# Mutating a nanobody against holo-[acyl-carrier-protein] synthase

A glutamine on a short loop between helices is the landmark of this site on holo-[acyl-carrier-protein] synthase from Spirochaetia. The binder is a 115-residue nanobody. All structures and binding effects here are computed, not measured.

Target sequence: MILGLGTDIVENKRIARIFKRHGRHFLERIFTEEEIEYCLSHQDPVPYLAARFAVKEAAVKALNIRERIGLLYRDIEVAGRVYGKKKLRLNGRAGDIAENLGVKHHHLSLTHSDDLSVAVVIFES

Starting nanobody: QLQLVESGGGLVQAGGSMRLSCAASRNTDLNLVGWHRQAPGKQRELVAKIIFGAPYYADSVKGRFTISRDNTKNTVYLQMNSLKVEDTAVYYCAAGNSLGRYDYWGQGTQVTVSS

Co-folded model of the target and the binder:
Amino acid sequence: MILGLGTDIVENKRIARIFKRHGRHFLERIFTEEEIEYCLSHQDPVPYLAARFAVKEAAVKALNIRERIGLLYRDIEVAGRVYGKKKLRLNGRAGDIAENLGVKHHHLSLTHSDDLSVAVVIFES
Amino acid sequence: QLQLVESGGGLVQAGGSMRLSCAASRNTDLNLVGWHRQAPGKQRELVAKIIFGAPYYADSVKGRFTISRDNTKNTVYLQMNSLKVEDTAVYYCAAGNSLGRYDYWGQGTQVTVSS
Repeated sequence: MILGLGTDIVENKRIARIFKRHGRHFLERIFTEEEIEYCLSHQDPVPYLAARFAVKEAAVKALNIRERIGLLYRDIEVAGRVYGKKKLRLNGRAGDIAENLGVKHHHLSLTHSDDLSVAVVIFES
Repeated sequence: QLQLVESGGGLVQAGGSMRLSCAASRNTDLNLVGWHRQAPGKQRELVAKIIFGAPYYADSVKGRFTISRDNTKNTVYLQMNSLKVEDTAVYYCAAGNSLGRYDYWGQGTQVTVSS
């Protein structure tokens, strides 16, 4: 049974502006070290960062999280690298909310163009 | 128009240290700066970069090399510690205005690490 579905679209230029303004502080506030390493390994990291930001937003929507106290975007992690399916890892408060809802399975799709990044997240029982 | 000039290369013993400098001919508020290297018979590879103030290092140099930037001197540095024979290469400084694209390249400086 589908317990939640979320989607999000992010302008890559928005992520570029925030990254330019705040540097590594932005990265560390939003992304795990593994996500940062993966994204920065690319010649242009911005679409990859934007796609992961979109996943985090989509996951928040899919869990129907209305109160953000204690919620860390780093706790919603896109795991998996060059060779393999991207996986969603939920830790901390996001993980607790998913467990309390009875989430047993999660599905993730993400993509980007030069201008936009899109993510879809589905949680199942 | 923008010129990048590397210096500091030369011969060094394995285990030693060396600092490379890359001087820009004018004020460089470029968003991307970095060091690449090319060993004989190999493709040029990224060594380290700074993008919007965030450093990134290739796995082969992580923990041994440090990239830094002094905007008051329009200079980018590469501090290389615990040098290995494998680090022998021509090192190139590069910079760019747009993410992921290096528009300006230096001429390169030779680094030779002897055992």

Numbering runs sequentially along each chain, without an antibody scheme. The binder's CDR3 meets that glutamine, target Gln43, while CDR2 lies across the helices bearing target Phe19 and Leu40. In the framework, binder Lys62 forms a salt bridge with target Glu37, which also lies near the like-charged binder Asp59. Each variant is built on and compared with the parent sequence, meaning the best design so far.

## Ala54→Ser

Binder Ala54, in CDR2, rests against target Phe19 and Arg24. The serine variant is predicted to be less able to bind. No reliable pose emerges, but a hydroxyl may be poorly accommodated beside the phenyl ring.

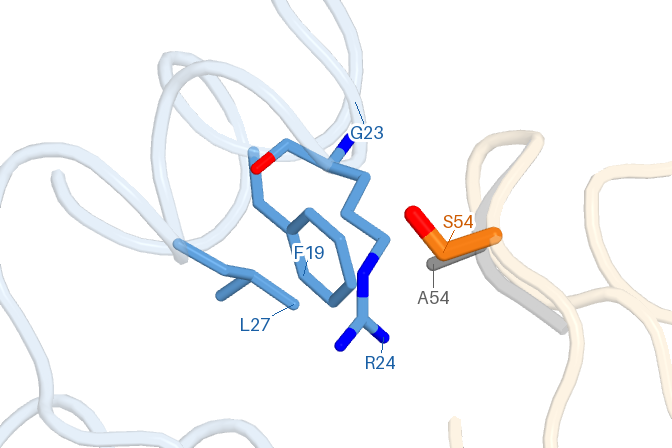
Ala54→Ser overlaid on the parent pose, with the old side chain gray, the new one orange, and target residues including Phe19 and Arg24 blue. Only one of the repeated predictions is pictured each time, with dashes for its possible hydrogen bonds; some don't hold up in repeat predictions, and the text doesn't count them.

## Gly100→Leu

In CDR3, binder Gly100 hydrogen-bonds through its backbone to target Gln43. With leucine in place, modelled binding is far weaker. The binder's placement becomes uncertain; a side chain probably hinders the close backbone approach that glycine allows.

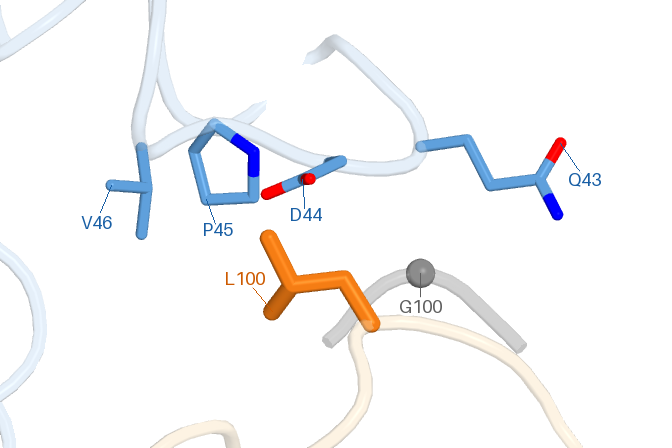
Gly100→Leu on the parent pose, beside target Gln43 through Val46.

## Phe52→Tyr

Binder Phe52, in CDR2, lies against target Phe19 and Lys20. Following the change to tyrosine, the complex is predicted to be more stable, and Tyr52 is carried forward. The ring keeps the same partners, so contacts alone do not explain the gain.

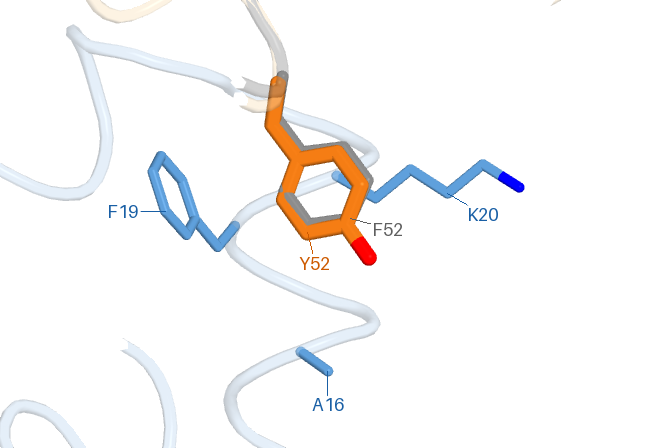
Phe52→Tyr with target Ala16, Phe19 and Lys20.

## Tyr56→Phe/Tyr57→His

In CDR2, binder Tyr56 contacts target Glu37, Leu40 and Ser41, while binder Tyr57 grazes Glu37. In this variant the computed interaction is strengthened, and both mutations join the parent sequence.

Phe56 retains Leu40 and Ser41, and His57 has no lasting target contact. Shedding a hydroxyl could make ring 56 easier to bury, but neither mutation can be credited alone.

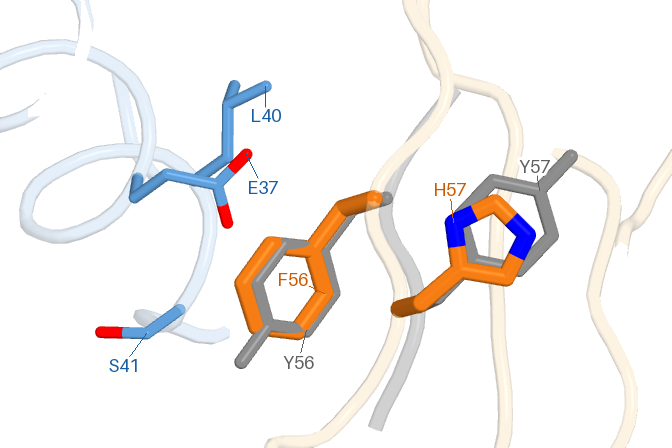
Tyr56→Phe/Tyr57→His with target Glu37, Leu40 and Ser41.

## Lys49→Leu

Binder Lys49, in CDR2, hydrogen-bonds to the backbone of target Leu40 and His42. Leucine greatly weakens predicted binding and leaves no dependable pose. Lysine's amine likely satisfies carbonyls exposed where the target helix ends, which a hydrocarbon cannot do.

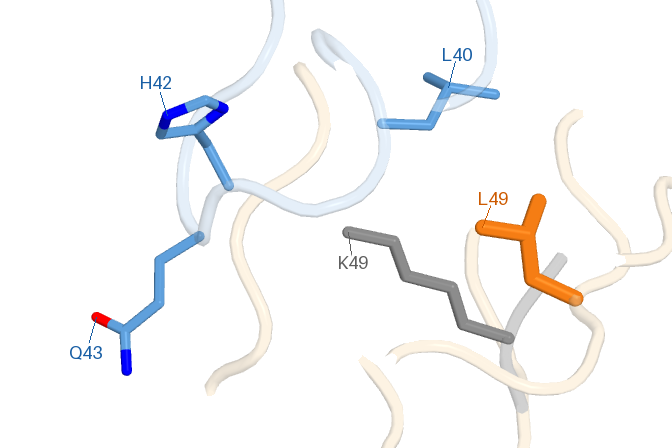
Lys49→Leu with target Leu40, His42 and Gln43.

## Leu99→Ile/Arg101→His

In CDR3, binder Leu99 sits on target Val46, and binder Arg101 brushes target Gln43. The variant is expected to bind about as well as the parent sequence, which stays unchanged. Ile99 only skims target Asp44, Pro45 and Val46, and His101 makes no steady contact, suggesting that the arginine's light touch matters little.

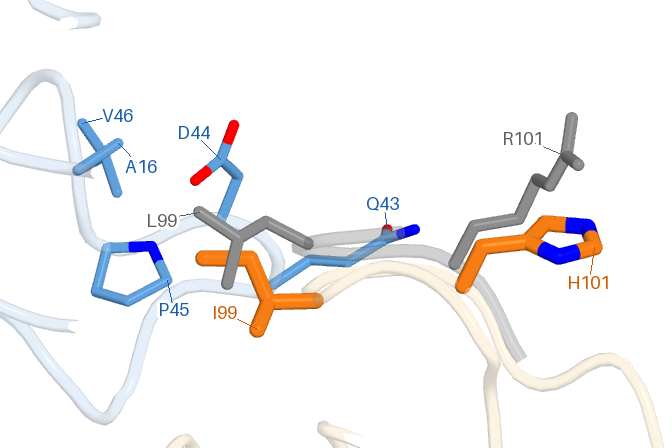
Leu99→Ile/Arg101→His with target Gln43 through Val46.

## Pro55→Tyr

Binder Pro55, in CDR2, makes only glancing contact with target Arg24 and Leu40. With tyrosine there, predicted binding is weaker. Tyr55 touches the same pair just as lightly, so the loss may instead reflect proline's role in shaping the loop.

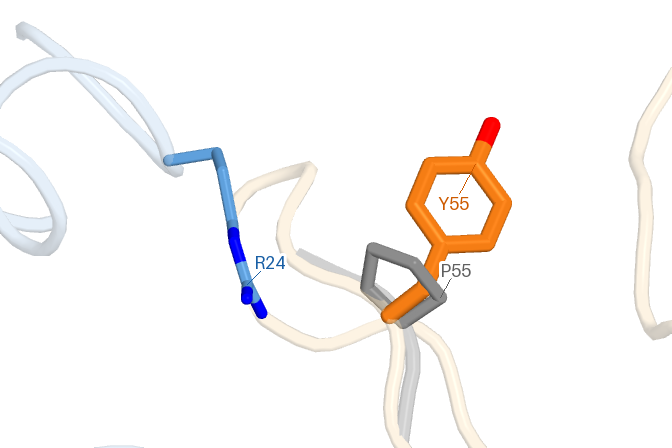
Pro55→Tyr beside target Arg24.

## Lys49→Ile/Ala54→Tyr

Binder Lys49 bonds to the target backbone at Leu40 and His42, while binder Ala54 meets target Phe19 and Arg24. After both mutations, the modelled complex is far less stable, with no well-defined pose. Lost hydrogen bonds would fit the Lys49→Leu result, although crowding by Tyr54 could also contribute.

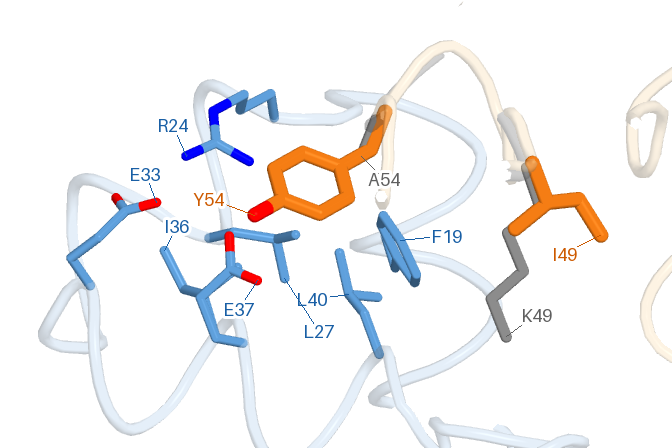
Lys49→Ile/Ala54→Tyr on the parent pose, near target Phe19, Arg24 and Leu40.

## Asn31→Leu

Binder Asn31, in CDR1, just reaches target Lys20. In the leucine variant, the predicted interaction is weakened. Leu31 actually packs more fully against Lys20, so the contacts do not account for the loss. Perhaps a polar residue better suits this spot beside a charged side chain.

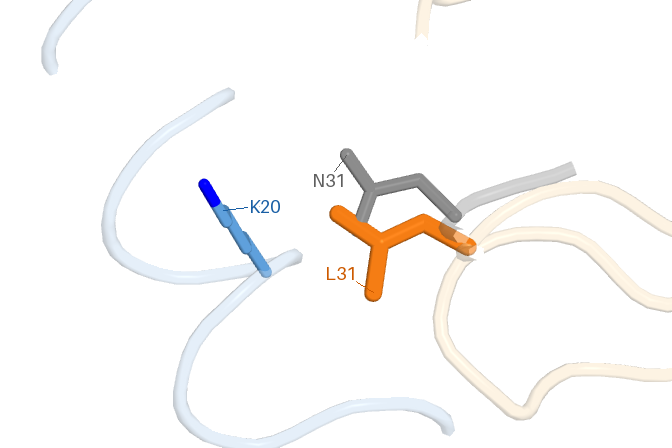
Asn31→Leu beside target Lys20.

## Gly100→Tyr

In the current parent sequence, binder Gly100 still makes a backbone hydrogen bond to target Gln43. Tyrosine weakens computed binding. Tyr100 lies against target Gln43 and Asp44, but the hydrogen bond is gone. The new packing may partly compensate, which would explain a smaller penalty than leucine's.

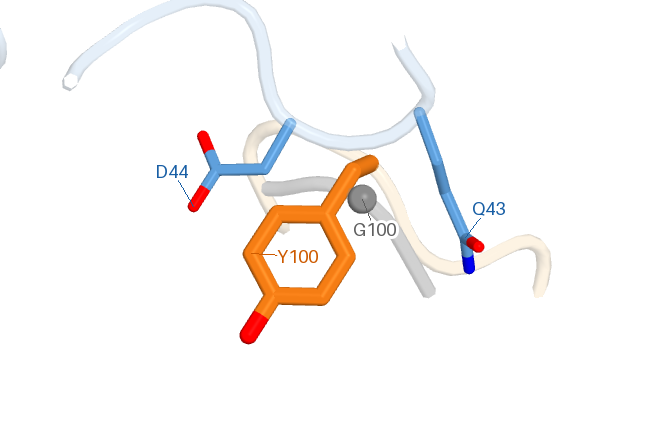
Gly100→Tyr with target Gln43 and Asp44.

## Leu99→Ile

Binder Leu99, which contacts target Val46, now changes alone. The isoleucine variant is predicted to be about equally able to bind and is not kept. Ile99 also rests on Val46, suggesting that either branching pattern serves this hydrophobic contact.

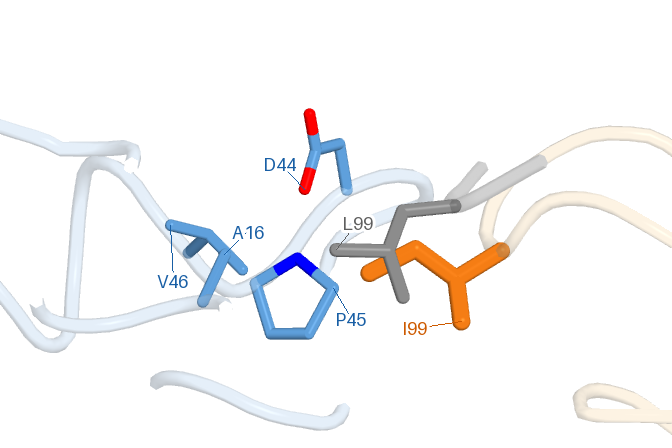
Leu99→Ile with target Asp44, Pro45 and Val46.

## Phe56→Lys

Binder Phe56 covers target Leu40 and Ser41. With lysine in its place, binding is expected to be far weaker, and no convincing pose is found. Target Glu37 is nearby, but any charge attraction apparently cannot replace the ring's broad packing surface.

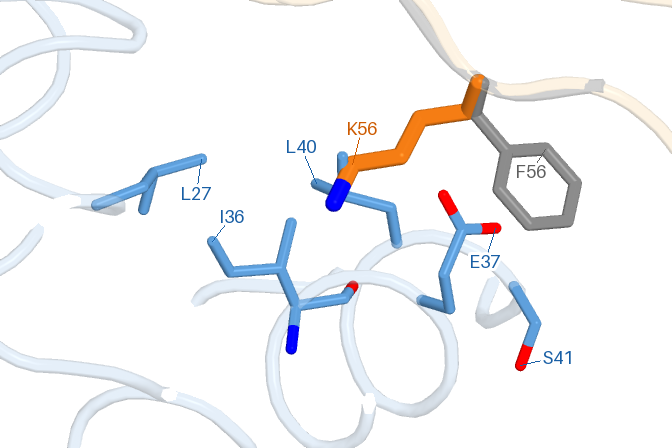
Phe56→Lys on the parent pose, near target Glu37, Leu40 and Ser41.

## Leu99→Asp/Arg101→Tyr

Binder Leu99 leans on target Val46, and binder Arg101 lightly touches target Gln43. Following these mutations, the computed complex is much less stable, and its geometry is uncertain. Aspartate plausibly suffers beside nonpolar Val46 and the target's acidic Asp44, though the effect of Tyr101 cannot be separated out.

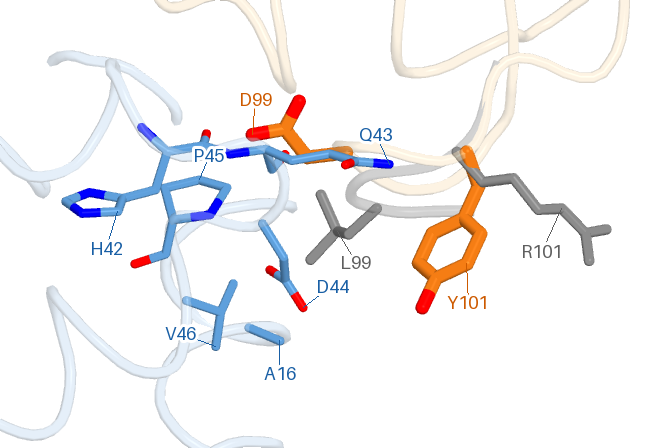
Leu99→Asp/Arg101→Tyr on the parent pose, near target Gln43, Asp44 and Val46.

## Phe56→Asn

Here a small amide replaces the binder ring that lies over target Leu40 and Ser41. The modelled interaction is greatly weakened. Asn56 still meets Leu40 but loses Ser41, and is probably too small and polar to cover this patch.

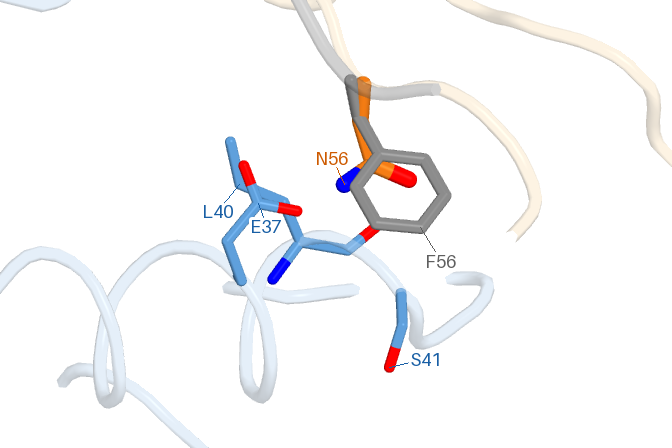
Phe56→Asn with target Glu37, Leu40 and Ser41.

## Phe56→Val

Binder Phe56, against target Leu40 and Ser41, next gives way to a smaller hydrophobic residue. Valine sharply weakens predicted binding and yields no trustworthy pose. Taken with lysine and asparagine, this suggests that the position needs an aromatic ring's reach and flat face, beyond simple hydrophobicity.

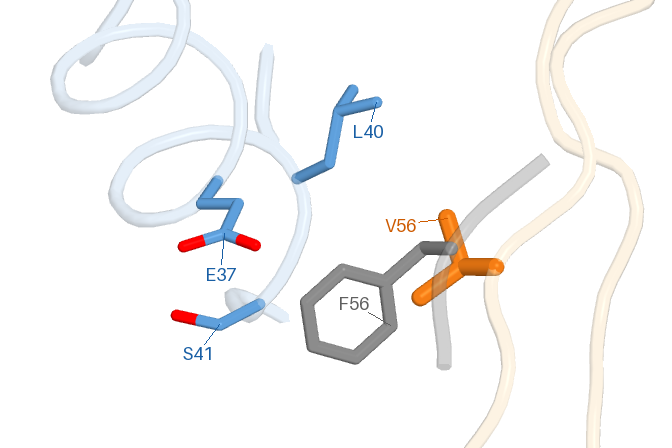
Phe56→Val on the parent pose, near target Glu37, Leu40 and Ser41.

## Leu99→Pro

Binder Leu99, still packed against target Val46, becomes proline. This variant is predicted to be better able to bind, and the mutation is kept. Pro99 preserves the Val46 contact, so the gain may come from its ring holding CDR3 in a suitable shape.

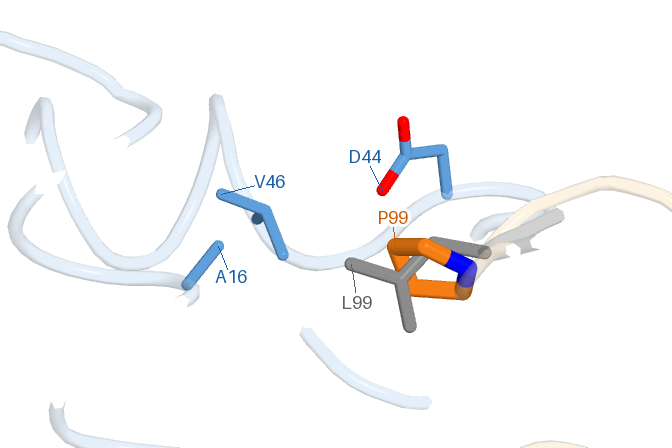
Leu99→Pro with target Ala16, Asp44 and Val46.

## The resulting design

The best design overall carries Phe52→Tyr/Tyr56→Phe/Tyr57→His/Leu99→Pro. It is predicted to bind far better than the starting nanobody, and its interface is modelled with confidence.

Final nanobody: QLQLVESGGGLVQAGGSMRLSCAASRNTDLNLVGWHRQAPGKQRELVAKIIYGAPFHADSVKGRFTISRDNTKNTVYLQMNSLKVEDTAVYYCAAGNSPGRYDYWGQGTQVTVSS

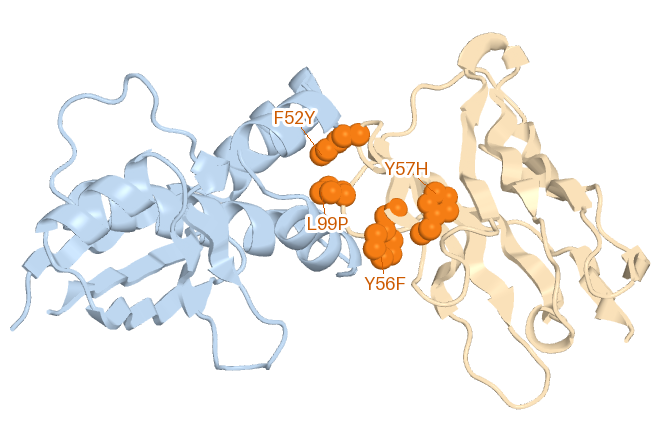
The whole final complex, with the target pale blue, the binder pale orange, and side chains that differ from the start as orange spheres.

## What this target wants

The predictions favor aromatic and small nonpolar CDR2 residues against the target's helices: Tyr52 on target Phe19 and Lys20, Phe56 (introduced together with His57) on target Leu40 and Ser41, and Ala54 against target Phe19 and Arg24. Around the target's loop, they favor hydrogen bonds from binder Lys49 to the backbone of Leu40 and His42, and from binder Gly100 to Gln43. Binder position 99 suits a nonpolar partner for target Val46, with proline the best of those tried. Binder Ile51, on target Phe19 and Pro45, and the Lys62 salt bridge to target Glu37 complete the interface, though neither is varied.

The same predictions argue against replacing the binder's Lys49 with a hydrophobic residue, removing the ring at 56, or adding bulk at 100. Serine at 54, tyrosine at 55 and leucine at 31 are also disfavored, as, less certainly, is an acid at 99.